The target is an RNA-binding protein from Bacillota.

Target sequence: MSENTSVKEPCFFTYKGKPLVRKGDTIYYGDMRDQYVVMMKIKNNQKFQDLNLADQVTVQLLATDPTLPPQEMIRKKSEKKSLYGAIEIASIWLERELEKK

Starting binder: SEETKENTLEVLLEYLKAIKEYSKLKINEPVLKKFKKIVKFYSEYSKGIPDKKLNKLMSDFNKDIQKAKNEKDFRKVAKKFRKKLIKYAEEVLN

Modelled complex:
């Protein structure tokens, strides 16, 4: 079985030295080999000339421990109004949580 | 490709959203500094999208906004690029 599960796609994006990988409306920030990663989900609720604007981005700090039940994996949750706002809080959370170790 | 088109549109719209929100604010030094960080972030983010026109537009915007020193500069740069961002978004939709 492949042990390289921390990056499912080639990393085209890097923010503050950590991979930022997007698939569809979901963005993962960080490395699954670390104790935590951040998952962001983009929700489009507003239109601009028939375009859906990203109106809400759900941000979740996830523990990577495979022994945890799914409900215990979510360590922090927030909602932001922009992609940058979501990534900004994601980087703050991840930096703080990984430094506690 | 269709994925490239979708990713391009999202970046253009995120910039337009940021311009809209910051245009409502008094643009003092901390606010301008934050806006510069946003523009820089999206210019780097767009490098992962294979759209040459998008990347040129983002690079130009970042270059101009980093030179901005005050509210007058911000509003001039933001107005210029708002027009370009809307125009390109319409081109991508068609």
């Amino acid at each position: 079985m492949s042990e390289n599960t921390s990056v499912k796609e080639p990393c085209f994006f890097t923010y503050k030295g950590k991979p930022l990988v997007r698939k569809g409306d979901t963005i993962y920030y960080g490395d699954m080999r670390d104790q935590y990663v951040v998952m962001m989900k983009i929700k489009n609720n507003q239109k601009f000339q028939d375009l859906n604007l990203a109106d809400q981005v759900t941000v979740q700090l996830l523990a990577t421990d495979p022994t945890l039940p799914p409900q215990e994996m979510i360590r922090k949750k927030s909602e932001k109004k922009s992609l940058y706002g979501a990534i900004e809080i994601a980087s703050i959370w991840l930096e703080r949580e990984l430094e506690k170790k | 490709s269709e994925e490239t088109k979708e990713n391009t549109l999202e970046v253009l719209l995120e910039y337009l959203k940021a311009i809209k929100e910051y245009s409502k604010l008094k643009i003092n030094e901390p606010v301008l500094k934050k806006f510069k960080k946003i523009v820089k972030f999206y210019s780097e983010y767009s490098k992962g999208i294979p759209d040459k026109k998008l990347n040129k537009l983002m690079s130009d915007f970042n270059k101009d906004i980093q030179k901005a020193k005050n509210e007058k500069d911000f509003r001039k740069v933001a107005k210029k690029f708002r027009k370009k961002l809307i125009k390109y978004a319409e081109e991508v939709l068609n």

All structures and effects described here are computed predictions, and real binding may differ.

Trial 1. What does E10→W + I38→L + I49→V do to the starting binder?

Result: It is predicted to weaken binding. Originally, binder E10 forms a salt bridge with target R22, I38 rests against target Y84, and I49 grazes target F13. The variant has no reliable placement on the target, so its contacts cannot show which mutation is responsible.

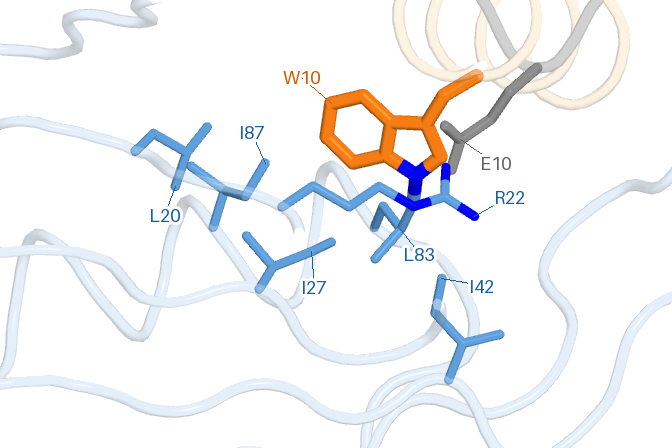
E10→W near target R22, I42 and L83, with the old side chain gray, the new one orange and target residues blue. Throughout, dashed lines are the polar contacts of just the one model drawn; a bond that most other predictions lack is treated as absent in the text.

Trial 2. How does the starting binder respond to E10→K + K17→R + I38→M + F41→W?

Result: Predicted binding weakens, and the binder's position becomes uncertain. Lysine at 10 may repel target R22, while tryptophan may crowd the spot where binder F41 meets target Y15, Y84 and I87.

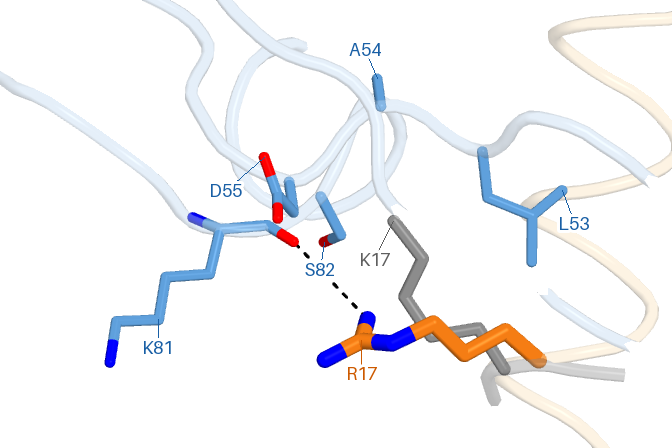
K17→R beside target A54, D55 and K81.

Trial 3. Does the charge reversal K26→E matter?

Result: Binding is predicted to stay about the same, so the starting design remains the current lead. Neither side chain at this binder loop position makes lasting contact with the target, which probably explains the indifference.

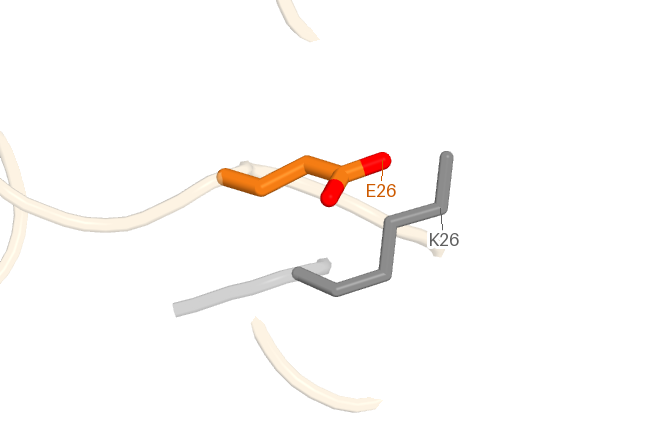
K26→E, with no target residue near enough to draw.

Trial 4. What follows from L9→F + K34→F + Y45→M + G48→W?

Result: The set is predicted to weaken binding, with no dependable arrangement of the complex. Phenylalanine cannot keep binder K34's salt bridge to target E88, and methionine lacks the hydroxyl with which Y45 likely hydrogen-bonds to target R22. Tryptophan may also be too bulky beside target F12 and F13.

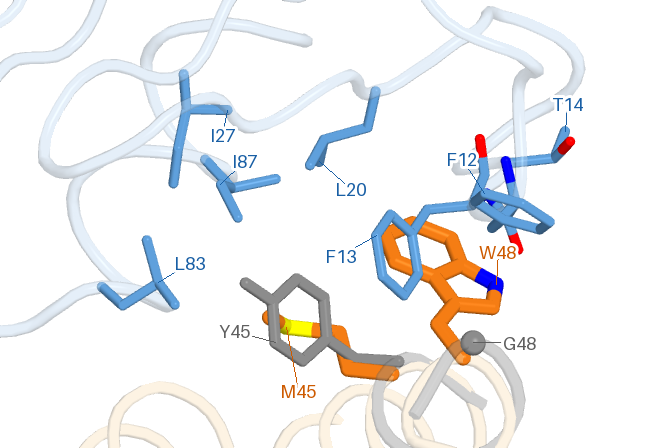
G48→W + Y45→M overlaid on the earlier pose, near target F12, F13 and L20.

Trial 5. What happens with E10→F alone?

Result: This mutation is predicted to strengthen binding and gives the new current lead. Position 10, in the binder's first helix, trades its salt bridge with target R22 for packing against target I42, A54 and L83. Binder F41 also gains contact with target F13. Covering a nonpolar patch appears to be worth more here than the charge pair. The tryptophan in trial 1 may have been too large, or undermined by its companion mutations.

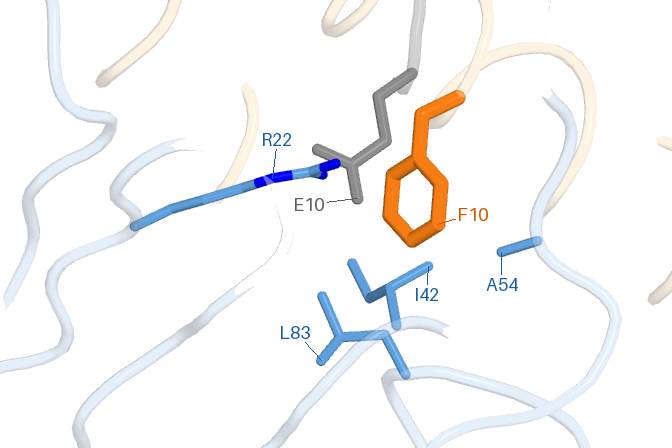
E10→F among target R22, I42, A54 and L83.

Trial 6. How does the current lead fare with L13→M + E14→Y + F41→M?

Result: Predicted binding weakens sharply, and no trustworthy pose emerges. Binder F41, in the second helix, sits among target F13, Y15, L83, Y84 and I87, where flexible methionine may be a poor substitute for a flat ring. Binder L13's packing with target L53 and E14's hydrogen bond to the target L83 backbone are also at risk.

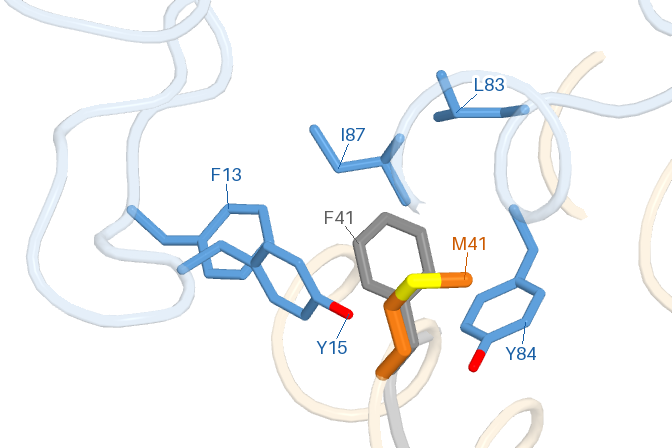
F41→M overlaid on the earlier pose, among target F13, Y15, Y84 and I87.

Trial 7. What is the effect of E3→V + K34→Y?

Result: The pair is predicted to weaken binding greatly, leaving the complex ill defined. Binder E3 has no stable target contact, whereas K34 pairs with target E88. Losing that salt bridge is the likelier cause, although neither mutation is tested alone.

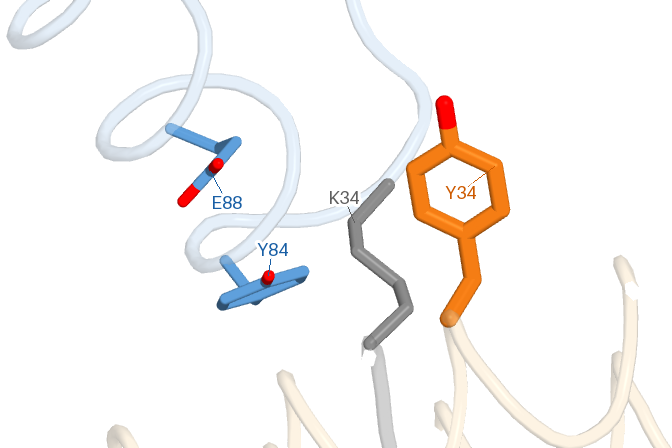
K34→Y beside target Y84 and E88.

Trial 8. What about L13→W + K17→F + Y42→N + L93→E?

Result: Much weaker binding is predicted, and the binder cannot be placed with confidence. In the current lead, K17 and Y42 hydrogen-bond to the backbone of target K81 and Y84, respectively. Phenylalanine cannot supply the former bond, and asparagine probably cannot match Y42's reach or its packing against target L83 and Y84.

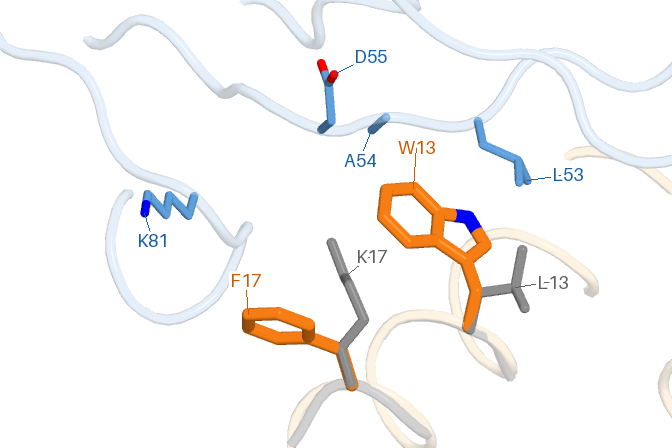
K17→F + L13→W overlaid on the earlier pose, near target L53 and K81.

Trial 9. Where does K34→E + K37→R + I38→M + Y42→R take the design?

Result: These mutations are predicted to weaken binding severely, with no clear docking position. All lie in the binder's second helix, facing target Y84 or E88. Glutamate at 34 may turn attraction to target E88 into repulsion, while the others may disturb packing around target Y84.

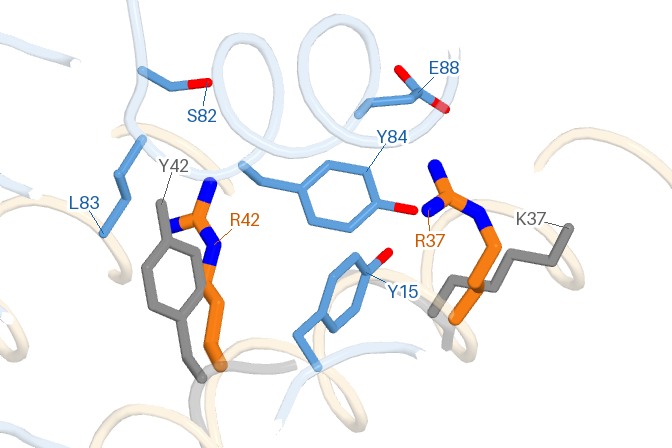
Y42→R + K37→R overlaid on the earlier pose, near target L83, Y84 and E88.

Trial 10. How does N7→L + F41→L compare with the current lead?

Result: Predicted binding is far weaker, and the pose is unreliable. Binder N7 only brushes target R22, so suspicion falls on F41. Leucine is hydrophobic too, but may fill less of the space among the target's aromatic rings.

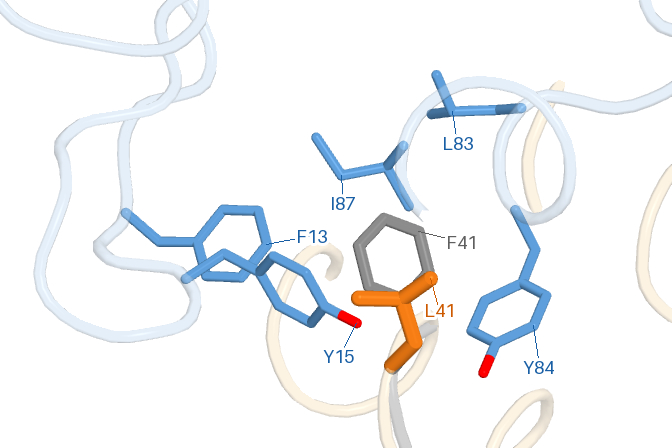
F41→L overlaid on the earlier pose, among target F13, Y15 and Y84.

Trial 11. What comes of E6→K + Y15→G + E44→Q?

Result: The combination is predicted to strengthen binding and is carried forward. Binder Q44 settles against target F13, which E44 only skimmed; a neutral amide may suit that ring better than a negative charge. Binder positions 6 and 15 show no persistent target contact in this comparison, so their share is unexplained.

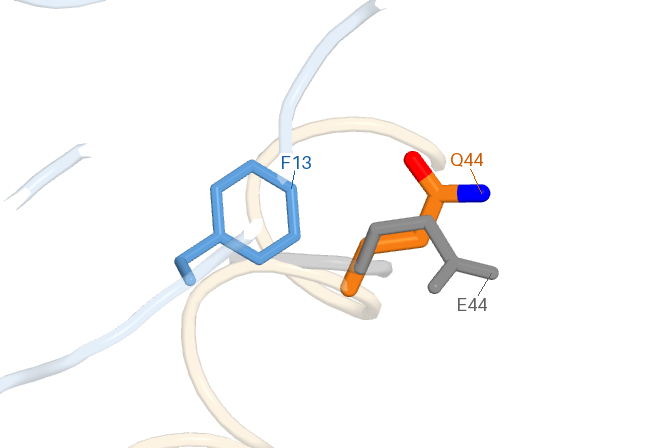
E44→Q beside target F13.

Trial 12. What does N7→E + L13→R + K26→E + D51→N change?

Result: Predicted binding strengthens, making this the current lead. Binder L13 lay against target L53. R13 instead hydrogen-bonds to target Q46 and the backbone of K47, F48 and D50, while touching F48 and L51. Arginine's long stem and polar tip plausibly suit this target loop, though the trial does not isolate it. Binder L9 and L12 also gain contact with target F48, while L93 loses target L51.

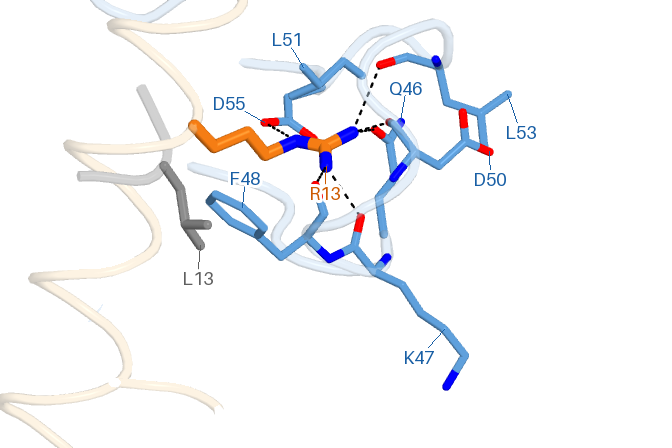
L13→R beside target Q46, K47, F48, D50 and L51.

Trial 13. How does R13→Y + K17→E + K34→N + F41→Y play out?

Result: It is predicted to weaken binding drastically, and no convincing complex forms. The binder loses positive side chains that engaged the target's F48 loop, K81 backbone and E88. It also adds a hydroxyl at the largely nonpolar site of its F41. Any of these could contribute.

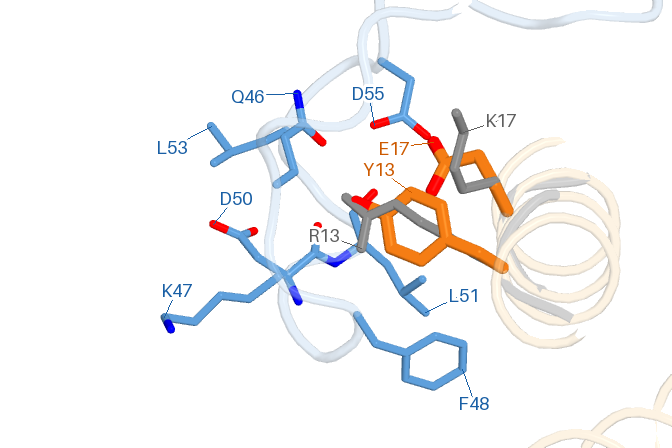
R13→Y + K17→E overlaid on the earlier pose, near target F48, L51 and D55.

Trial 14. What do the aromatic substitutions Q44→F + L93→Y bring?

Result: Together they are predicted to weaken binding. Binder F44 hardly reaches target F13, where Q44 packed. Y93 gives up L93's contact with target F48 for a glancing touch on target Q49, and binder L12 loses F48 too. Larger side chains do not necessarily pack better.

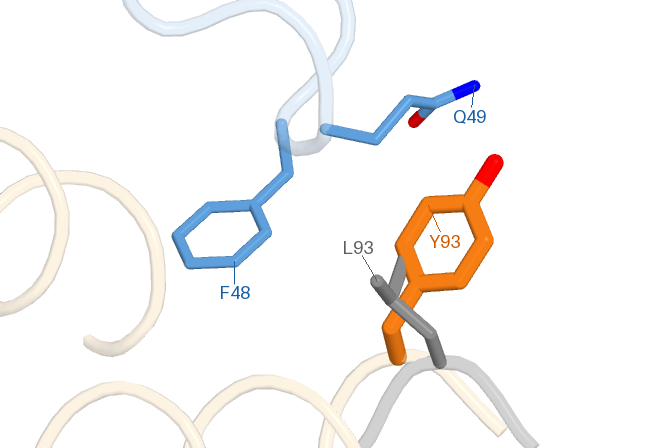
L93→Y near target F48 and Q49.

Trial 15. Which way does E2→L + F81→Y move the prediction?

Result: The pair is predicted to strengthen binding and joins the current lead. Unlike E2, binder L2 lies against target F48. The pose shifts, bringing binder K5 and K6 onto that ring as L12 and R13 stop packing against it. Binder position 81 has no consistent target contact either way, so L2 is the more obvious contributor, though Y81 could act indirectly.

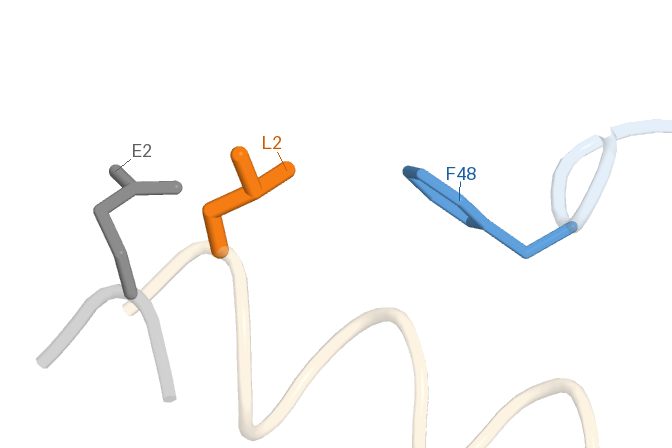
E2→L beside target F48.

Trial 16. What is the outcome of R13→Y + K37→E + I38→Q + A89→V?

Result: Weaker binding is predicted. Binder Y13 still touches target L53, but lacks arginine's salt bridge to target D55 and its hydrogen bonds to target N45 and the F48 backbone. Binder position 89 loses target L51, and L2 and K5 leave target F48. A new hydrogen bond from binder E37 to target Y84 and some added packing apparently fail to compensate.

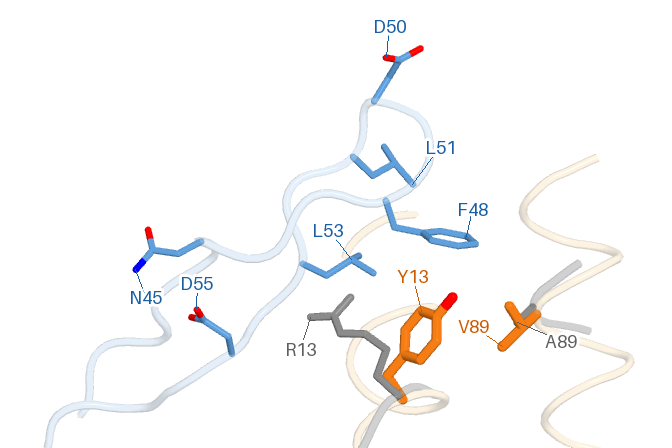
R13→Y + A89→V near target N45, F48, L51, L53 and D55.

Trial 17. How does the design take E14→M + K37→V + Y45→V?

Result: This set is predicted to weaken binding substantially. Binder M14 lacks E14's hydrogen bond to the target L83 backbone. V45 keeps contact with target F13 but loses target R22 and L83, probably because it is shorter than tyrosine. The pose also shifts, taking binder L2 and K5 off target F48.

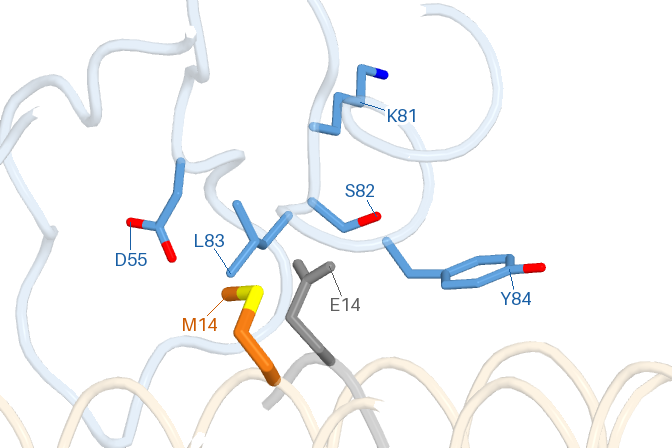
E14→M near target D55, S82 and L83.

The best design overall comes from trial 15, retains the mutations of trials 5, 11 and 12, and is predicted to bind far more strongly than the start.

Final binder: SLETKKETLFVLREGLKAIKEYSKLEINEPVLKKFKKIVKFYSQYSKGIPNKKLNKLMSDFNKDIQKAKNEKDFRKVAKKYRKKLIKYAEEVLN

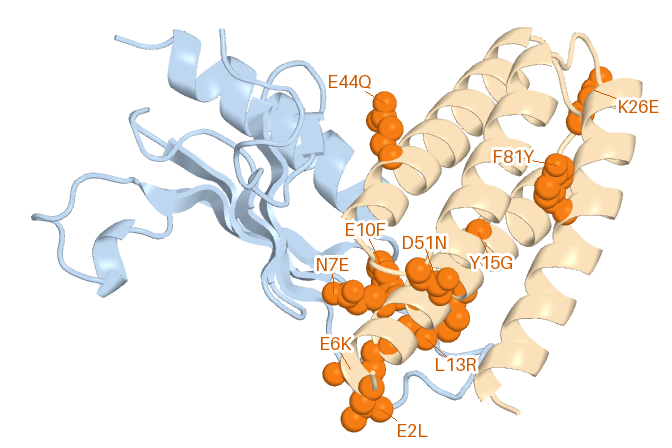
The final complex, with the target pale blue, the binder pale orange and side chains that differ from the start as orange spheres.

The predictions favor aromatic side chains over the target's nonpolar surface around L83 and Y84. Binder F10 covers target I42 and L83, F41 fits among target Y15, L20, L83, Y84 and I87, and binder I38, Y42 and Y45 extend the packing. Only F10's benefit is isolated by a single mutation.

Along the target loop from N45 to D55, they favor arginine at binder position 13, combining hydrogen bonds, packing and a salt bridge. Binder L2, L9 and the lysines at 5 and 6 surround target F48, while A89 and L93 meet target L51. Polar partners complete the interface: binder E14 and K17 bond to the backbone of target L83 and K81, and binder E7 and K34 pair with target R22 and E88.

The predictions disfavor replacing binder F41, Y42 or Y45, removing the positive charge at 34, exchanging R13 for tyrosine, or adding rings at 44 and 93. These warnings all come from grouped mutations, so each individual one remains an inference.